A binder for this site on amidophosphoribosyltransferase from Chloroflexota has to suit two kinds of chemistry at once. The largely helical surface presents aliphatic and aromatic side chains, which gain from being shielded from water, alongside acidic and basic ones, which are costly to bury without a partner. The problem is to cover the former while accommodating the latter, here with a minibinder of 66 residues.

The target has the sequence: MERPYCDICAQPGIDGQCEPCLEHPNEIDGIRAPYLFDGPLREAVHRLKYRGWKAAAPVLGGLMADYLEDRKIPGQALVPVPLHPRRLRGRGYNQSHLLAKETGKMLDIPVRQDLLVRTKDSPPQVESTSSEERRANVAGIFQASPEARGTSVILVDDVTTTGSTLFACAETLKDAGAESVWGLVLAMDS

The starting binder has the sequence: RKARRRRRYRLKFLELLLQASPEEYDAVAADFKRFFAAFNAGEVDRYSFSFKDEAGRTVTVHIVVD

Computed backbone of the complex, before any changes:
């Protein structure tokens, strides 16, 4: 994904920061996405999430690793965005963890899934015209380890739309004393 | 840059993997792994492999590295 995009949330077509990021300063230092969510990437992510297609993880993690190597995002640890335990049991894996493992293996960066956990399901998303209500719906879902103190974290996820989940994760990690928190996703779904 | 070329090859392998029949996934992934090991070491000029697509047709892939 090429510029312009929002310096914080990576929303395409924004030079500088988008209005939501300016009006509501985020705890996250930035989100970066190599791709838009379409075409073969969209199909591969769908199969990884819903069809058990783990064979895609090395390829997709390699795309993330190549992006990180080409771009200087600070990070001492890769932290996958947690999947709720019920979904983990039903699906059998966290796709963001698989991506982080492949990326970390290629770049020799440790994966620290212990730094951030999901403590409850998100409530059903209320149909809302305000980003404030969406943000409130994700608040309190995550807990960070005290070991996050002083760390530089790269959150890993497959796809994001508004970044709201990543914002909540970053807030939680920063409250625990993380030094910097970046989000790396395969794609922006706009 | 070498990272950009790796990215292009990974996207191509993703497209090929999506075409492959499910029973071929491990073999295609193994060819991908072998190619990238040699590419990262600067030890590959050409690489070829074949797989069956979802229609049962044989797809032959030739990679030339310059």
């Amino acid at each position: 994904m090429e510029r312009p995009y929002c310096d914080i949330c990576a929303q395409p077509g924004i030079d500088g920061q988008c209005e939501p990021c300016l009006e509501h300063p985020n705890e996250i230092d930035g989100i970066r996405a190599p791709y838009l969510f379409d075409g073969p990437l969209r199909e591969a992510v769908h199969r990884l999430k819903y069809r058990g297609w783990k064979a895609a993880a090395p390829v997709l993690g390699g795309l993330m690793a190549d992006y990180l190597e080409d771009r200087k995002i600070p990070g001492q640890a890769l932290v996958p965005v947690p999947l709720h335990p019920r979904r983990l049991r039903g699906r059998g894996y966290n796709q963001s963890h698989l991506l982080a493992k492949e990326t970390g293996k290629m770049l020799d960066i440790p994966v620290r899934q212990d730094l951030l956990v999901r403590t409850k399901d998100s409530p059903p998303q209320v149909e809302s015209t305000s980003s404030e209500e969406r943000r409130a719906n994700v608040a309190g879902i995550f807990q960070a380890s005290p070991e996050a103190r002083g760390t530089s974290v790269i959150l890993v996820d497959d796809v994001t739309t508004t970044g709201s989940t990543l914002f909540a994760c970053a807030e939680t990690l920063k409250d625990a004393g993380a030094e910097s928190v970046w989000g790396l996703v395969l794609a922006m779904d706009s | 840059r070498k990272a950009r070329r790796r990215r292009r090859y990974r996207l191509k392998f993703l497209e090929l993997l999506l075409q492959a029949s499910p029973e071929e996934y491990d073999a295609v992934a193994a060819d991908f792994k072998r190619f990238f090991a040699a590419f990262n070491a600067g030890e590959v000029d050409r690489y070829s492999f074949s797989f069956k697509d979802e229609a049962g047709r044989t797809v032959t892939v030739h990679i030339v590295v310059d």

All structures and binding effects described here are computed predictions, not measurements. Each variant is made from, and compared with, the best design up to that point, called the parent, and mutations always refer to the binder.

R1S/R7S is predicted to have a strongly favorable effect on binding. At the binder's N terminus, R1 only grazes target D70, whereas S1 hydrogen-bonds to it. In helix 1, R7 lies against target Y35, while S7 rests on target D66 and makes a backbone hydrogen bond with it. Binder A3 also settles against target D66 and E69, and binder R4 against target D70. Smaller side chains may let this end of the helix approach the acidic patch, although neither mutation can be credited alone. This variant becomes the parent.

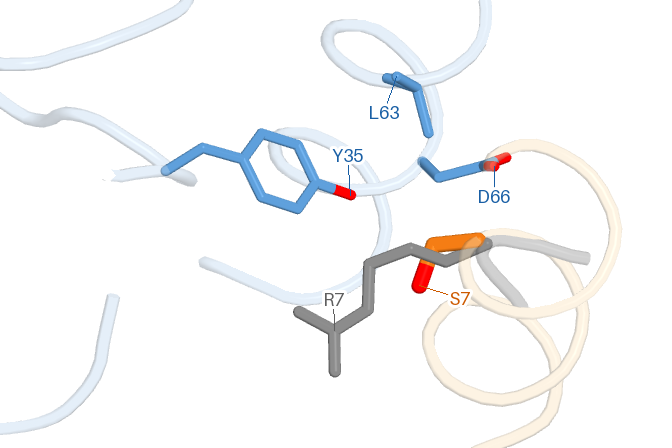
R7S is shown near target Y35, L63 and D66, with the old side chain in gray, the new one in orange and target residues in blue. Dashes in these pictures mark polar contacts in a single prediction; the text follows the consensus of the predictions, so the two can differ.

With R6H/R10S, the binder likely ranks far below the parent. In the parent, both helix 1 arginines form salt bridges with target D66, and R6 also pairs with target E69. R10 additionally lies along target V59, G62 and L63 and hydrogen-bonds to the G62 backbone. No reliable bound structure emerges for the variant, so the loss of these interactions is a plausible but inferred cause.

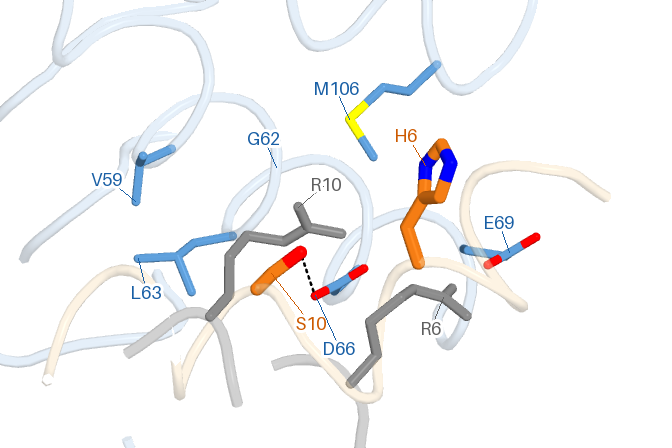
R6H and R10S are shown with target V59, G62, L63, D66 and E69.

The binder with R6A/E43K is expected to roughly match the parent, which is retained. Alanine at position 6 gives up the salt bridges to target D66 and E69 and only brushes D66. Binder position 43, in a loop, makes no lasting contact as either glutamate or lysine. Unless the mutations offset each other, the R6 salt bridges appear to contribute little, as is common for ion pairs that compete with water.

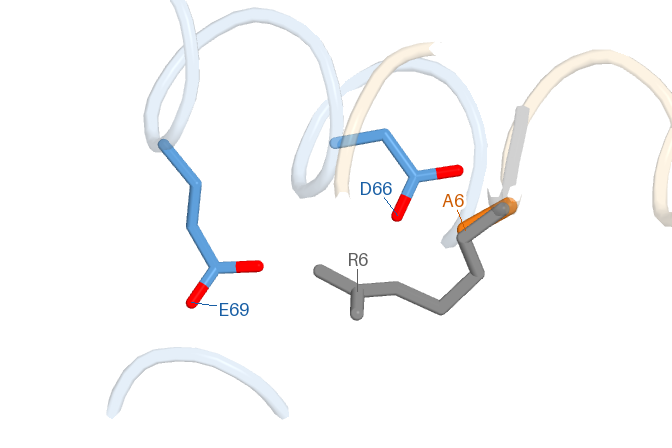
R6A is shown with target D66 and E69.

Computed affinity decreases following R6Y/S7Y. Y6 still lies against target D66 but cannot form salt bridges, and Y7 exchanges the serine's contact with D66 for target Y35 and L63. Binder A3 loses target E69 and binder R4 loses target D70, although binder K2 gains a salt bridge to E69. The rings may disturb the seating of the helix on the acidic patch, but their separate effects are unresolved.

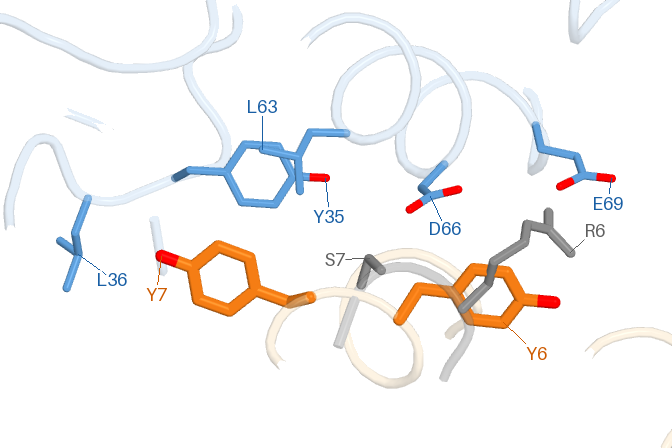
R6Y and S7Y are shown with target Y35, L63, D66 and E69.

The predicted outcome of F32H is a gain in binding. In helix 2, F32 has no persistent contact with the target, whereas H32 lies against target P58 and V59. The smaller, more polar ring may fit better at this edge of the hydrophobic surface, apparently outweighing the loss of contact between binder A3 and target D66 and between binder L14 and target L41. F32H is carried forward.

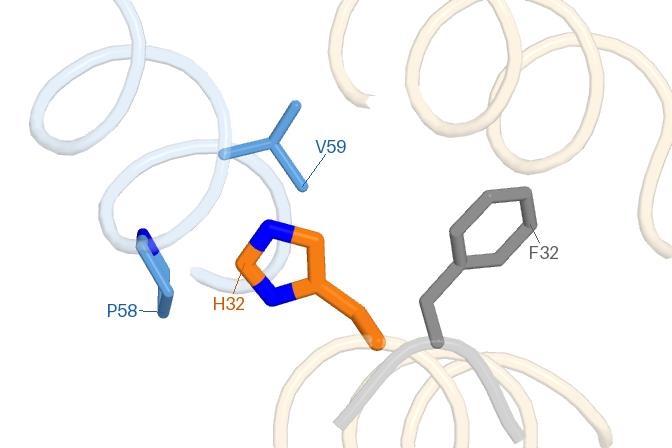
F32H is shown with target P58 and V59.

Under A29I, interaction with the target is expected to be favored. The helix 2 alanine does not consistently reach the target, but isoleucine extends to target P58, whose ring offers a suitable nonpolar surface. Binder H32 relinquishes that proline, and binder L14 gains contact with target W53. Fuller hydrophobic coverage is the likely benefit, and A29I joins the parent.

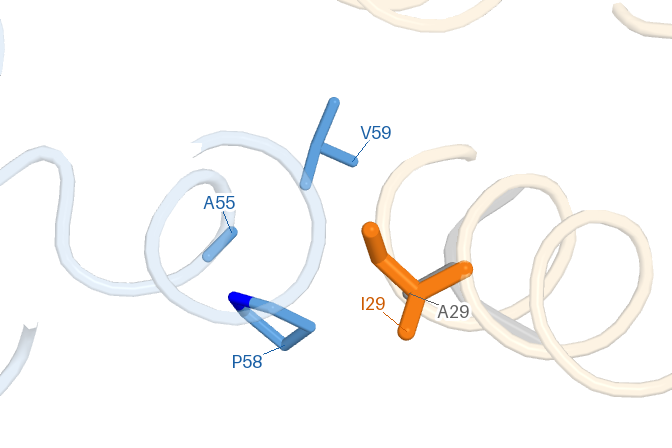
A29I is shown with target A55, P58 and V59.

The computed effect of Y25E on binding is unfavorable. Y25, in helix 2, hydrogen-bonds to target W53 and lies against both W53 and A55. Glutamate preserves a hydrogen bond but loses the packing, and several contacts near the binder's N terminus also lapse. The hydrogen bond alone therefore seems insufficient to replace the aromatic ring.

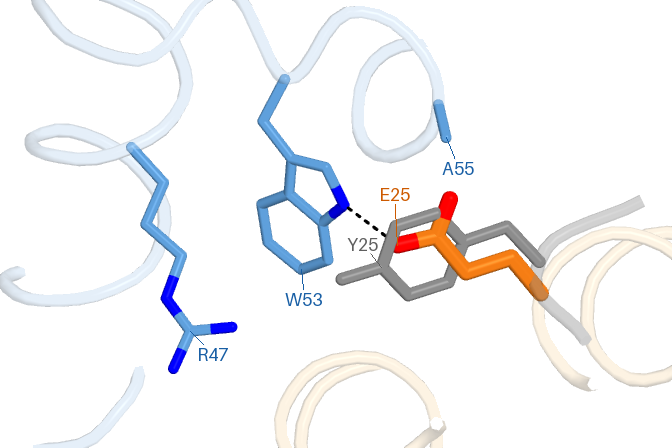
Y25E is shown with target R47, W53 and A55.

With L18E, the binder is predicted to rank below the parent. L18, in helix 1, nestles among target P40, E43, R47 and W53 and makes a backbone hydrogen bond with R47. Glutamate keeps contact with W53 and forms a salt bridge with R47, but also brings its negative charge close to target E43. Repulsion and reduced nonpolar contact probably cost more than the new ion pair returns.

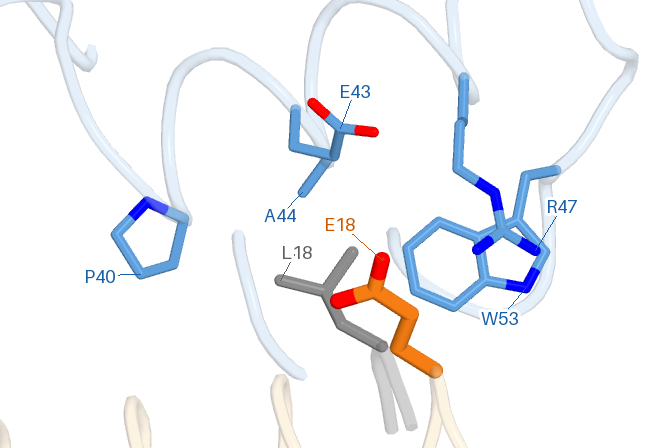
L18E is shown with target P40, E43, A44, R47 and W53.

The binder with R10M is expected to underperform the parent by a wide margin. Methionine still touches target L63, but loses the contacts with target V59 and G62, the hydrogen bond to the G62 backbone and the salt bridge to D66. Because methionine is also long and flexible, this result points to the importance of arginine's charged, hydrogen-bonding guanidinium group.

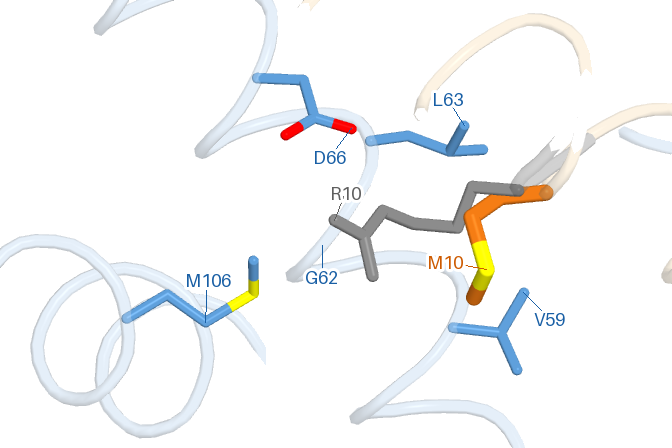
R10M is shown with target V59, G62, L63 and D66.

Modelled affinity falls relative to the parent following S7F. Like the earlier tyrosine, phenylalanine leaves target D66 for target Y35 and L63, while binder A3 loses target E69 and D70 and binder R6 no longer rests on D66. Arginine, tyrosine and phenylalanine at position 7 all reach Y35, and each belongs to the lower-ranked design of its comparison. Bulk here may hold the helix away from the acidic patch.

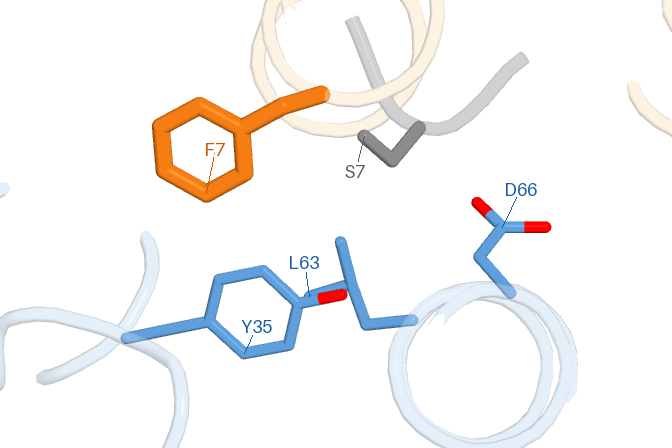
S7F is shown with target Y35, L63 and D66.

The outcome of L14R is a large predicted loss of binding. L14, in helix 1, occupies the hydrophobic center of the site, among target A44, W53, V59 and L60. The variant cannot be placed on the target with confidence, so its contacts are unknown. Burying a long, charged side chain among these nonpolar neighbors would presumably be costly.

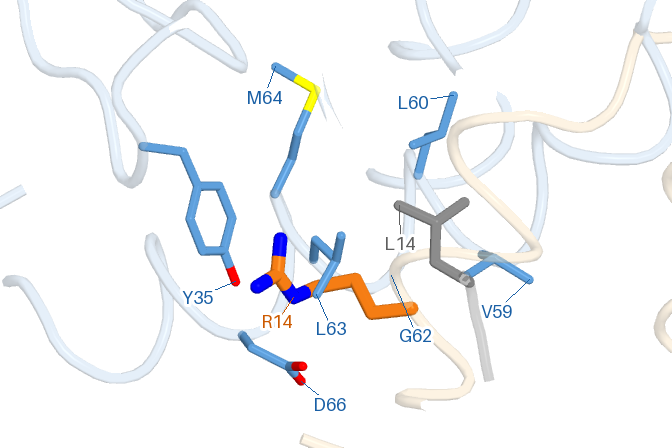
L14R, superimposed on the parent's pose, is shown with target Y35, V59, L60 and L63.

Under Y25V, the modelled interaction is strongly disfavored. Valine scarcely reaches target W53, losing both the tyrosine's hydrogen bond and its packing against W53 and A55. Binder R10 also loses contact with target V59, which binder F13 now meets. Taken with the smaller penalty for glutamate, this suggests that both the ring and the hydrogen bond of Y25 contribute.

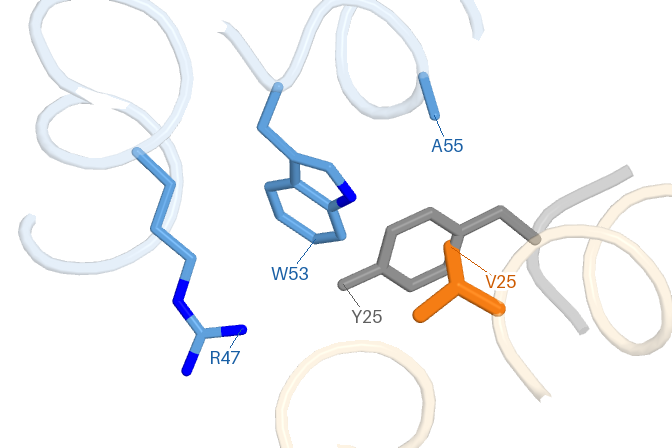
Y25V is shown with target R47, W53 and A55.

R10F is computed to be highly unfavorable for binding. Phenylalanine can supply neither the salt bridge to target D66 nor the side-chain hydrogen bond to the target G62 backbone, and no dependable bound arrangement is obtained. As with methionine, hydrophobic bulk appears unable to stand in for arginine.

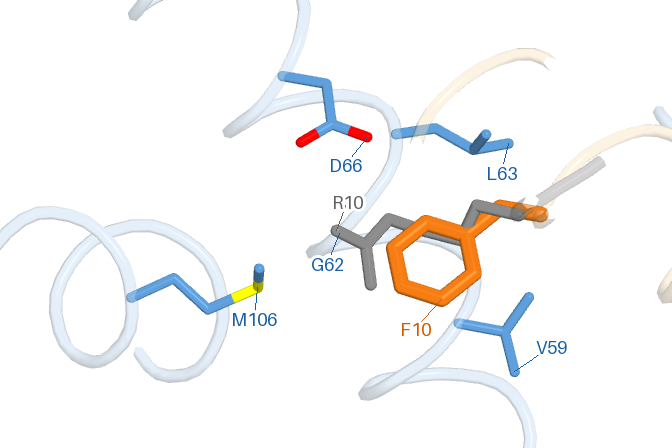
R10F is shown with target V59, G62, L63 and D66.

With R6K, the binder likely ranks alongside the parent, and arginine is kept. Lysine retains the salt bridge to target E69 but not the interactions with target D66, and binder A3, R4 and S7 lose some packing on the acidic patch. Consistent with R6A/E43K, the pairing of position 6 with D66 seems dispensable.

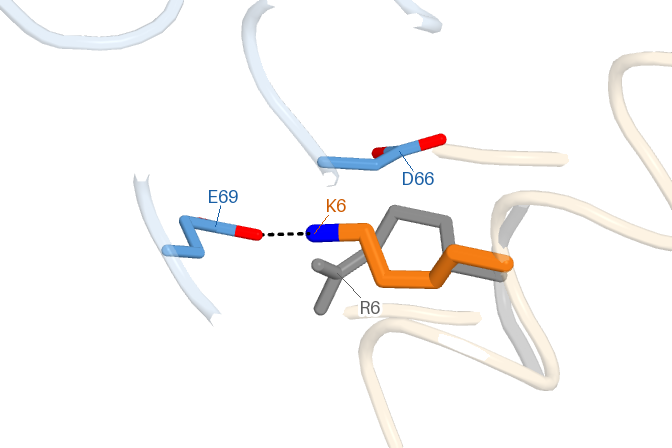
R6K is shown with target D66 and E69.

The binder with R6Y/E54R is predicted to underperform the parent. Y6 again touches target D66 without salt bridges, and binder S1, A3 and R4 lose contacts with target E69 or D70. Binder loop position 54 has no stable contact before or after mutation, although E54 pairs with target R47 in the starting design. Both variants containing Y6 fare worse, but neither isolates it, and the charge reversal could also contribute here.

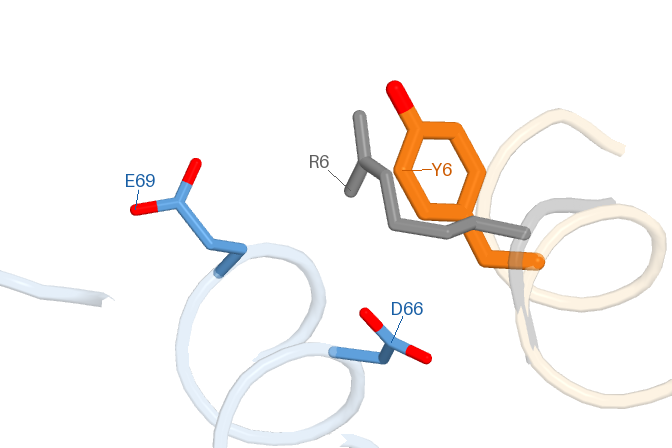
R6Y is shown with target D66 and E69.

Predicted affinity drops sharply following L14R/Y25R. The mutations replace the leucine that meets target A44, W53, V59 and L60 and the tyrosine that covers target W53 and A55, and the binding geometry becomes uncertain. L14R alone has a similarly severe outcome, so nothing separate can be concluded about Y25R.

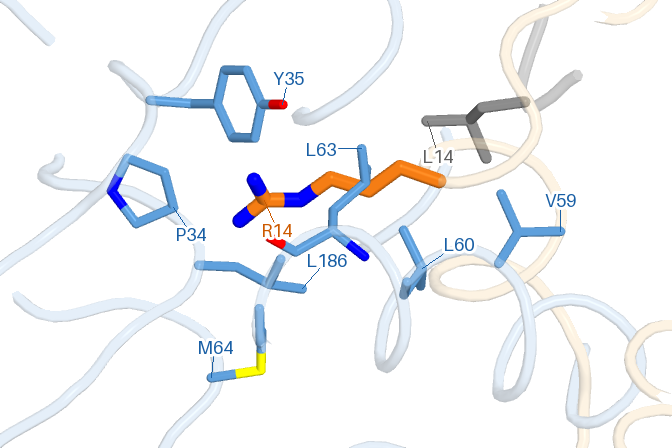
L14R is shown with target Y35, V59, L60 and L63, with the double variant superimposed on the parent's pose.

The computed outcome of R10N/L18I is a large loss of binding. N10 still touches target G62 and L63 and hydrogen-bonds to target D66, but lacks the salt bridge, the bond to the G62 backbone and the contact with target V59. I18 preserves most of the leucine's interactions, apart from packing against target R47. The other position 10 variants make R10N the likelier cause, although a cost from L18I cannot be excluded.

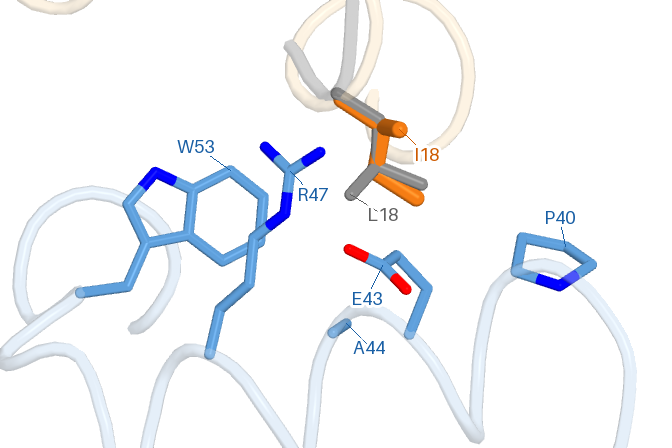
L18I is shown with target P40, E43, A44, R47 and W53.

The best design of the series carries R1S/R7S/A29I/F32H. It ranks far above the start in predicted binding, and its interface is modelled with confidence.

Its sequence is: SKARRRSRYRLKFLELLLQASPEEYDAVIADHKRFFAAFNAGEVDRYSFSFKDEAGRTVTVHIVVD

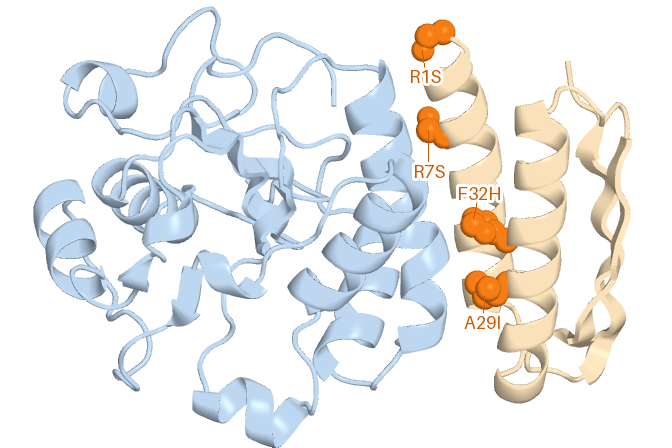
The final complex is shown with the target in pale blue, the binder in pale orange and the side chains changed by R1S/R7S/A29I/F32H as orange spheres.

For this target, the predictions favor a helix that combines a nonpolar face with an arginine at position 10, placed to reach both target D66 and the G62 backbone. Leucine is favored at binder position 14, among target A44, W53, V59 and L60, and at position 18, between target P40 and W53. Binder L11 and L17 extend that face, although their contributions are untested. On helix 2, the preferred residues are tyrosine at position 25 against target W53, isoleucine at 29 against target P58 and histidine at 32 against target V59.

Near target D66, E69 and D70, the predictions favor the pair of small, polar serines at binder positions 1 and 7, while position 6 accepts arginine, lysine and apparently alanine. They weigh against bulky side chains at position 7, uncharged replacements at 10, arginine at 14, glutamate at 18 and loss of the tyrosine at 25.